A nanobody against a Lactiplantibacillus plantarum lysozyme

The target was a GH25 family lysozyme from Lactiplantibacillus plantarum, possibly a single domain of it. The site spanned a helix, a strand and nearby loops.

Target sequence: MSLNGFDVASYQAGMNVGEVAGDFVLVKATEGIDYTNPEFNGHAKQTLSAGKKLGVYHFIRNDSDIKQQADYFLTVVKPYIGKAMLVLDFENTTGSTIQNQAGVGLAKQWLDYVYQQTGVRSVLYTGD

Starting nanobody sequence: EVQLVESGGGLVQAGGSLRLSCVASGILSEDYVMAWYRQPPGNERDWVATINKLSTVYADSVKGRFTVSRDNAKNTLYLQMNSLEPEDTATYYCWDLFDDIWGQGTLVTVSS

The predicted pose of the binder on its target:
């Protein structure tokens, strides 16, 4: 038996994720070193209040320092460490082609660093 | 500590298929991240594919031809290689990303 999931991004402002079908919600937290999803805290709180399982994710970029990206993510998601699954979103986007040999190395750096800082293994997500 | 052993390599004609296995000893974490790499003769290791519980991703050079899967009961990772080309000739390795452990490799030779 598998869990149903739902991915929520900033463009769904005003949406109450507790009313969405499924028992698992994956919420974007950060991207790169300076983007935070403006709906992150609202959607994360709604997810937990609805008794659903929460995942929080960072969208990795190839154009900025990985330690800085990870530190930024951890600062934003600090209230949810231990309460939510930590996820690295390893997908290509405009201006950041990450799904290649160099990108796998960047993903490993991010994953190892977050584990070192939190004691919690993150999940890799690739969009497929 | 996890140990990885690859098998299933061999000589195959271009256009053929081959299935590689990577058997892990010990218990893999539910959060595992495993990968296939290959090392063509005289070259560095190249990334082929990565798999975990939720997802897979492939290098562009193998998309549509190679498929990674896992048999949890046998603690085994598979690489199904179809439509093989001579440039797929390499030693293939599996890799445990979190433990940074490599197998010994299995040689695949694709003849024209």

Residues are numbered sequentially along each chain, without an antibody numbering scheme. All structures and effects described here were computed, and none was measured. Each step made one or more swaps in the reference, the best binder up to that point.

Step 1 changed leucine 97 to lysine, and predicted binding deteriorated relative to the reference. Leu97, in the binder's CDR3 loop, had rested against target Lys108 and hydrogen-bonded to it through its own backbone. The variant had no reliable pose, perhaps because it set one positive charge beside another.

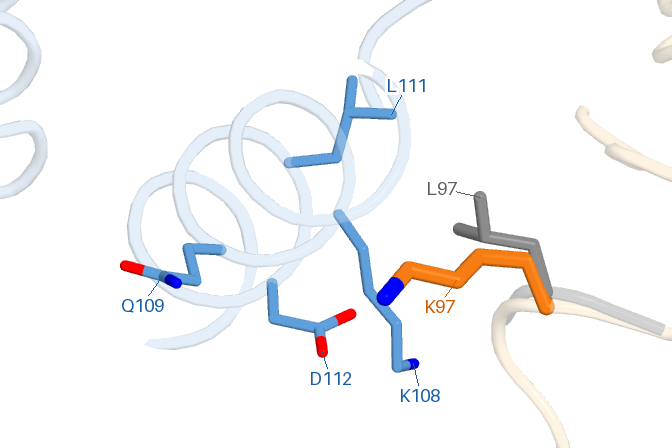
Leucine 97 to lysine, overlaid on the earlier pose near target Lys108 and Leu111, with the old side chain gray, the new one orange and target residues blue. The close-ups each come from a single predicted structure, whose polar contacts are dashed; the description keeps to bonds found in a majority of the models.

Step 2 combined valine 33 to asparagine, threonine 50 to valine and leucine 54 to aspartate, a setback in predicted binding. Val33 in CDR1 had touched target Leu124; in CDR2, Thr50 had grazed target Val104 and Leu124, and Leu54 had met target Val123. No dependable pose emerged. Polar groups may have suited this greasy strand poorly, but no single swap could be blamed.

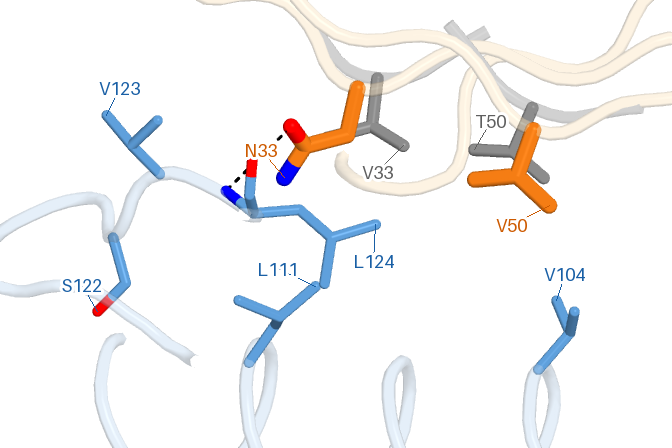
Valine 33 to asparagine and threonine 50 to valine near target Val104 and Leu124.

Step 3, asparagine 52 to glutamine, was classed as affinity-enhancing by the prediction and became the reference. This CDR2 residue still touched target Leu124 and hydrogen-bonded to its backbone, but now also reached target Val123, plausibly thanks to its extra methylene.

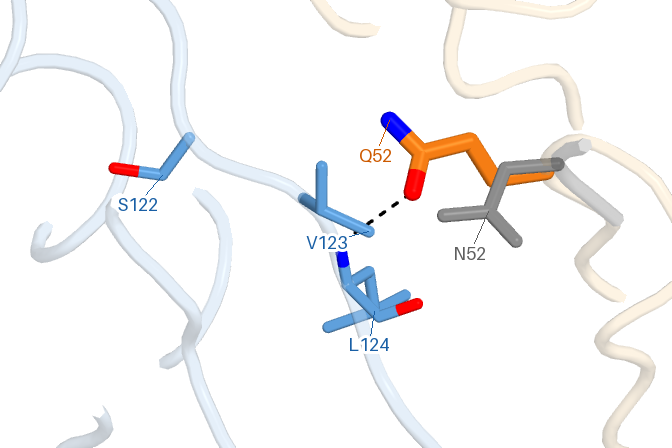
Asparagine 52 to glutamine beside target Val123 and Leu124.

Step 4, phenylalanine 98 to leucine, read as a large loss in predicted affinity. Phe98 in CDR3 had lain against target Leu111 and Arg121, with its backbone hydrogen-bonded to the latter. The leucine variant could not be placed reliably, suggesting that a broad, flat ring suited that spot better than a branched chain.

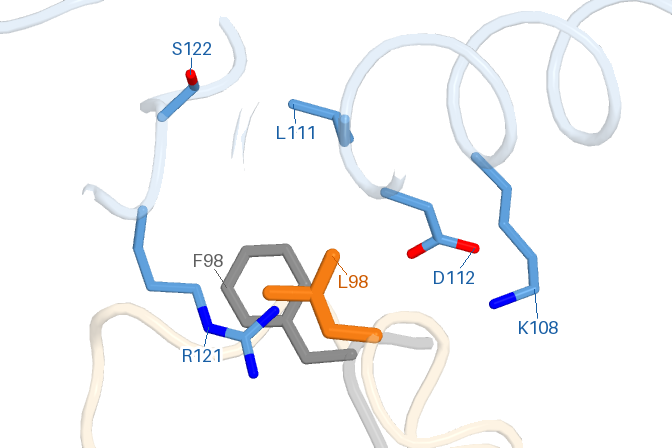
Phenylalanine 98 to leucine near target Leu111 and Arg121.

In step 5, predicted binding by the threonine 50 to arginine variant trailed far behind the reference. Threonine had only brushed target Val104 and Leu124. Arginine left the pose uncertain, probably because a long, charged chain fitted badly by these nonpolar residues.

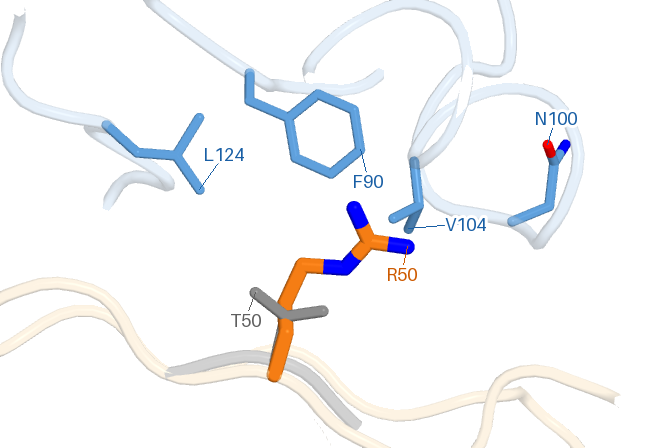
Threonine 50 to arginine, overlaid on the earlier pose near target Val104 and Leu124.

Step 6 changed threonine 50 to isoleucine, and predicted binding improved, making this the reference. A glancing touch became real packing against target Leu124, although binder Val57 lost contact with target Phe90. Replacing a hydroxyl with compact hydrocarbon likely matched the surface better.

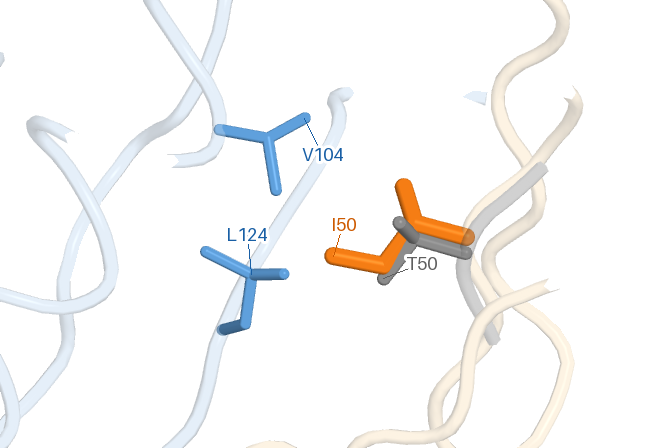
Threonine 50 to isoleucine beside target Val104 and Leu124.

Step 7 combined serine 55 to valine, leucine 97 to glutamine and phenylalanine 98 to tyrosine, a major retreat in predicted binding. Ser55 in CDR2 had hydrogen-bonded to target Thr126, which valine's side chain cannot do, while the CDR3 pair had covered target Lys108, Leu111 and Arg121. With no trustworthy pose, the effects could not be separated.

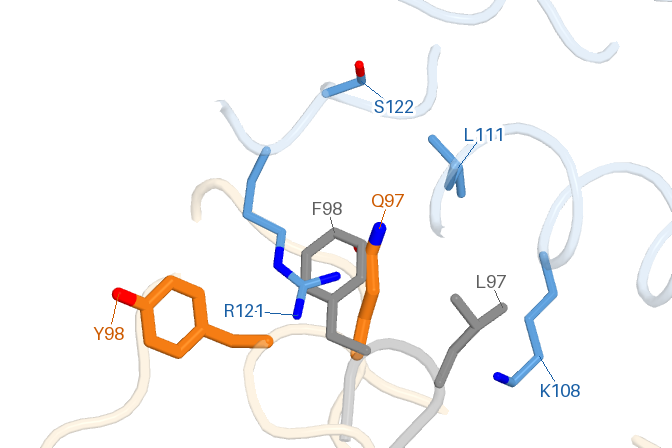
Leucine 97 to glutamine and phenylalanine 98 to tyrosine near target Lys108, Leu111 and Arg121.

Step 8, leucine 97 to tryptophan, was predicted to be affinity-reducing. The new residue kept leucine's contacts with target Lys108 and added target Val104 and Leu111. Elsewhere, binder Ile50 gained target Val104 and binder Ser55 bonded to the backbone of target Leu124. However, binder Val33 and Ile50 lost Leu124, and binder Lys53 lost target Val123. The bulky ring may have gained on the helix at the strand's expense.

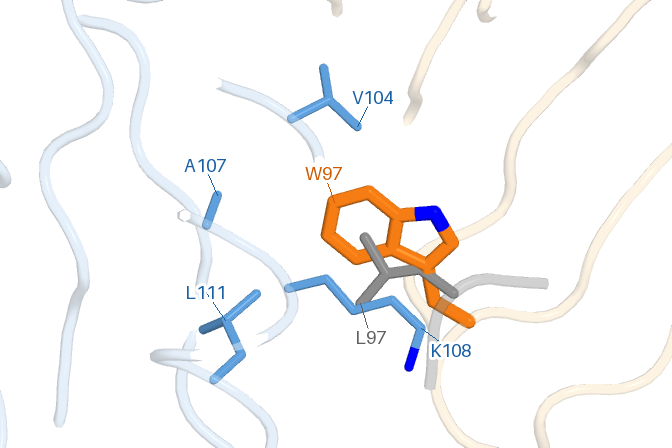
Leucine 97 to tryptophan beside target Val104, Lys108 and Leu111.

Step 9, leucine 97 to phenylalanine, looked like a steep drop in computed affinity. The ring retained the contacts with target Lys108 and added target Val104, Ala107 and Leu111, while binder Gln52 and Lys53 lost target Val123. A similar trade seemed likely, though the contacts did not explain why it cost more than tryptophan.

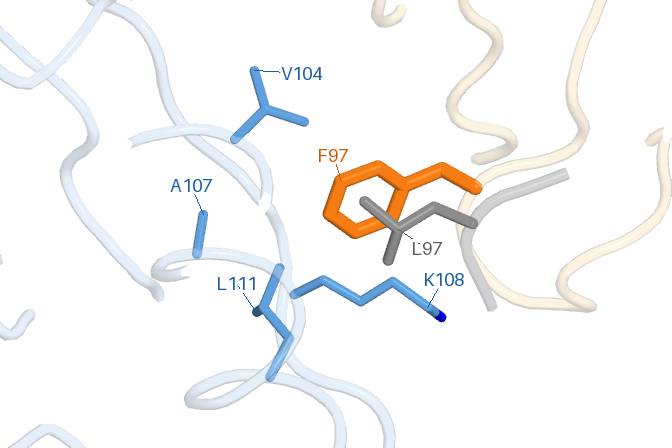
Leucine 97 to phenylalanine beside target Val104, Ala107, Lys108 and Leu111.

In step 10, modelled binding by the leucine 97 to asparagine variant fell well short of the reference, and its pose was unresolved. Asparagine is near leucine in size but polar, so leucine's packing on target Lys108 probably depended on its hydrocarbon character.

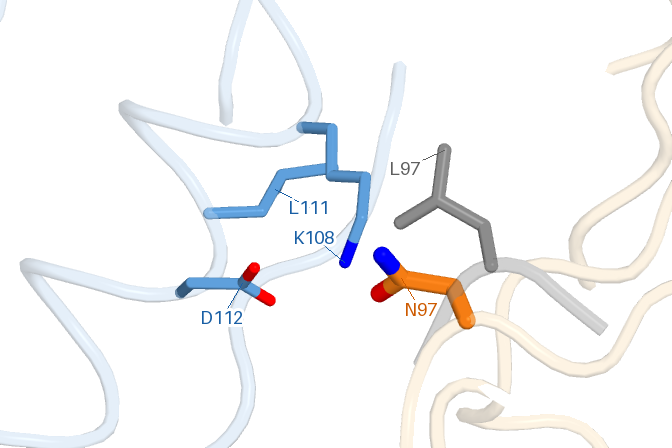
Leucine 97 to asparagine near target Lys108 and Leu111.

Step 11 changed valine 57 to isoleucine, leucine 97 to valine and aspartate 100 to glutamate, and predicted binding deteriorated sharply. Val57 in CDR2 had touched target Gln99 and Thr126, while Leu97 and Asp100 in CDR3 had met target Lys108. Each swap was chemically conservative, yet together they left no credible pose, and the cause remained unclear.

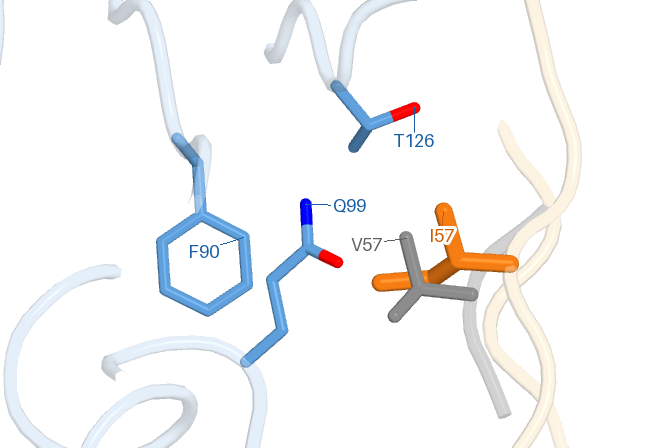
Valine 57 to isoleucine near target Phe90, Gln99 and Thr126.

Step 12 combined glutamine 52 to glycine, leucine 54 to methionine and threonine 56 to glutamine, a large improvement in predicted binding that became the reference. All were in CDR2. Gly52 gave up glutamine's contacts with target Val123 and Leu124. Met54 packed against Val123, where Leu54 had by then lost steady contact, and the Gln56 backbone hydrogen-bonded to target Thr126, which Thr56 had merely skimmed. Binder Val57 also regained target Phe90, and binder Leu97 reached target Leu111. Glycine may have let the loop settle while flexible methionine took over at Val123, but no swap was tested alone.

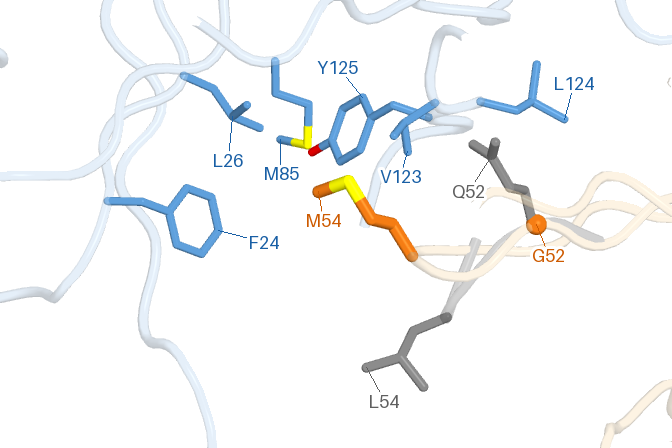
Leucine 54 to methionine and glutamine 52 to glycine, with the old binder overlaid on the new pose, near target Phe24, Val123 and Leu124.

Step 13, leucine 97 to tyrosine, was classed as strongly affinity-reducing in the prediction. Leucine had been packing against target Lys108 and Leu111, whereas tyrosine yielded no convincing pose. As with the other rings tried here, bulk was a plausible problem.

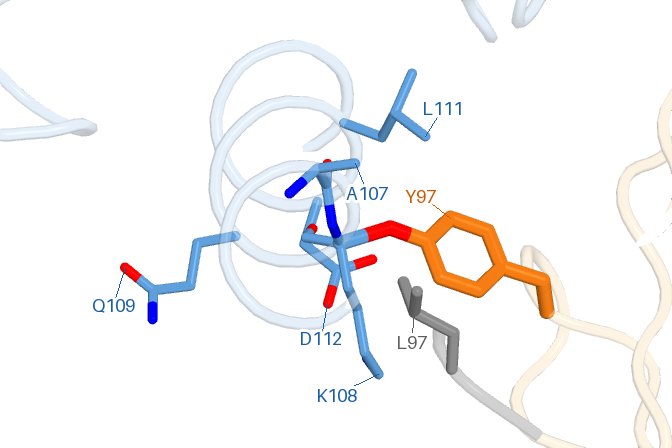
Leucine 97 to tyrosine near target Lys108 and Leu111.

Step 14 combined aspartate 31 to isoleucine, isoleucine 50 to serine and valine 57 to alanine, and read as a heavy loss in predicted affinity. Asp31 in CDR1 had only grazed target Arg121 through Val123. Ile50 had covered target Leu124, and Val57 target Phe90, Gln99 and Thr126. Shrinking both may have removed useful packing, but the pose was uncertain and the swaps were confounded.

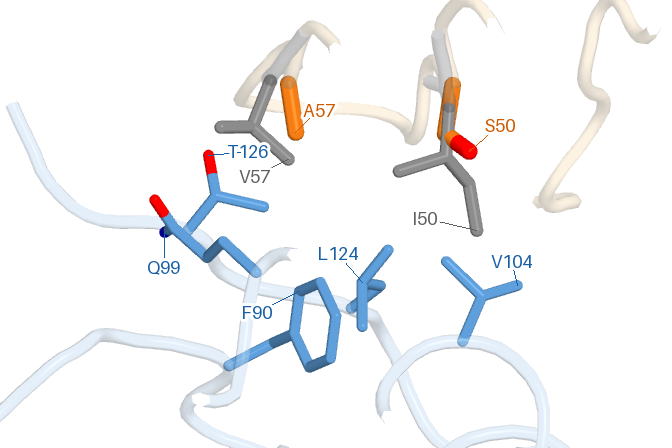
Isoleucine 50 to serine and valine 57 to alanine, overlaid on the earlier pose near target Phe90, Leu124 and Thr126.

In step 15, predicted binding by the isoleucine 50 to tyrosine variant lagged far behind the reference, with no reliable pose. The space where isoleucine met target Leu124 was probably too small for a ring with a polar tip.

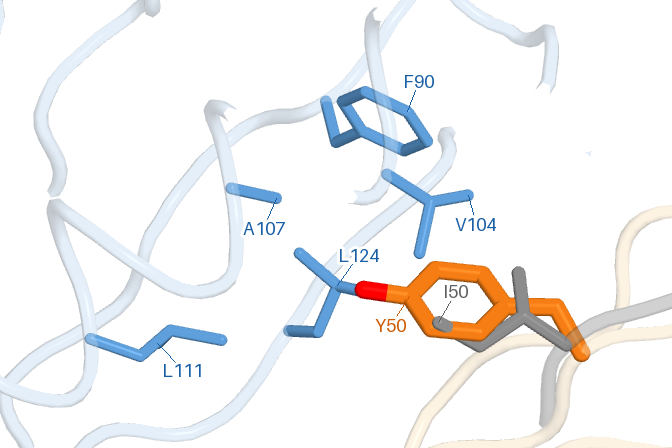
Isoleucine 50 to tyrosine near target Phe90, Val104 and Leu124.

Step 16 changed valine 57 to leucine; predicted binding stayed about the same, and the reference was kept. Leucine held target Phe90 and Gln99 but lost target Thr126. Binder Ser55 gained packing on target Leu124 and traded its bond to the Thr126 backbone for one to the Leu124 backbone. Binder Trp47 and Lys53 lost target Gln99 and Val123, respectively. These shifts apparently balanced out.

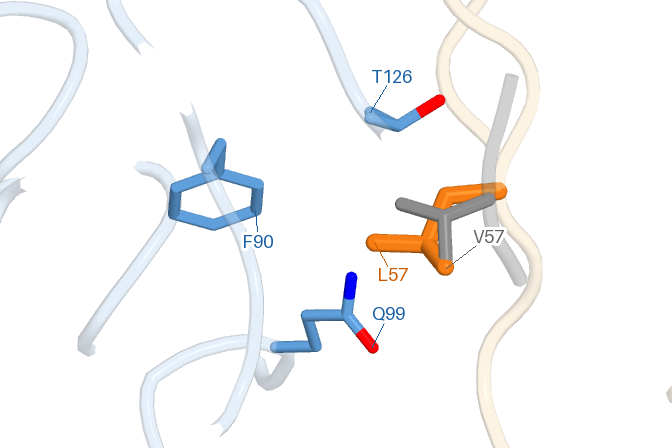
Valine 57 to leucine beside target Phe90, Gln99 and Thr126.

Step 17, isoleucine 50 to lysine, was a large backward move in predicted binding. Isoleucine's packing against target Leu124 gave way to an unresolved pose. As with arginine, a long, charged chain probably suited this nonpolar spot badly.

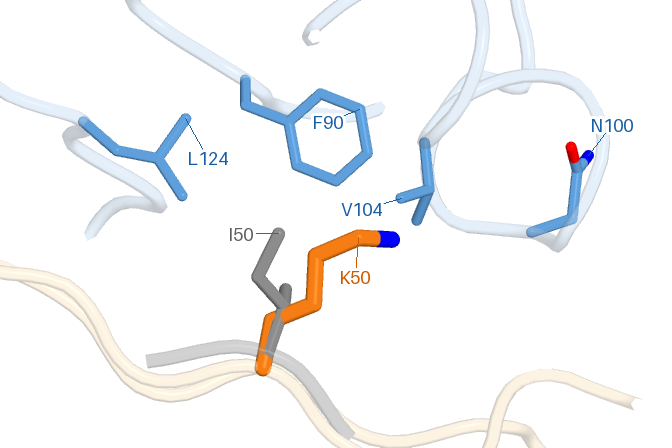
Isoleucine 50 to lysine, overlaid on the earlier pose near target Val104 and Leu124.

The best design overall came from step 12 and carried Ile50, Gly52, Met54 and Gln56. Its modelled interface was confident, and its predicted binding was far better than the starting nanobody's.

Final sequence: EVQLVESGGGLVQAGGSLRLSCVASGILSEDYVMAWYRQPPGNERDWVAIIGKMSQVYADSVKGRFTVSRDNAKNTLYLQMNSLEPEDTATYYCWDLFDDIWGQGTLVTVSS

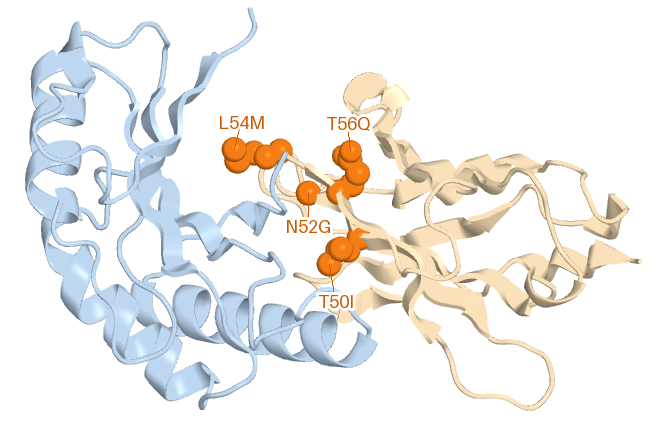
The final complex, with the target pale blue, the binder pale orange and side chains that differ from the start as orange spheres.

Along the target's Val123 and Leu124, the predictions favored nonpolar packing, supplied by binder Val33, Ile50 and Met54, with Lys53 alongside. Position 50 did best with compact isoleucine and poorly with arginine, lysine or tyrosine. Gly52, Met54 and Gln56 were favored as a set. Binder Ser55 and the Gln56 backbone hydrogen-bonded to target Thr126, and valine or leucine served at binder position 57, beside target Phe90 and Gln99.

Around target Lys108, Leu111 and Arg121, the predictions favored leucine at binder position 97 and phenylalanine at 98. Aromatic, polar or positive side chains at 97 were best avoided, even when they added contacts, as was leucine at 98. Binder Trp95 and Asp100 also met target Lys108, and framework Arg45 and Trp47 held target Gln101 through their backbones, though none of these was tested alone.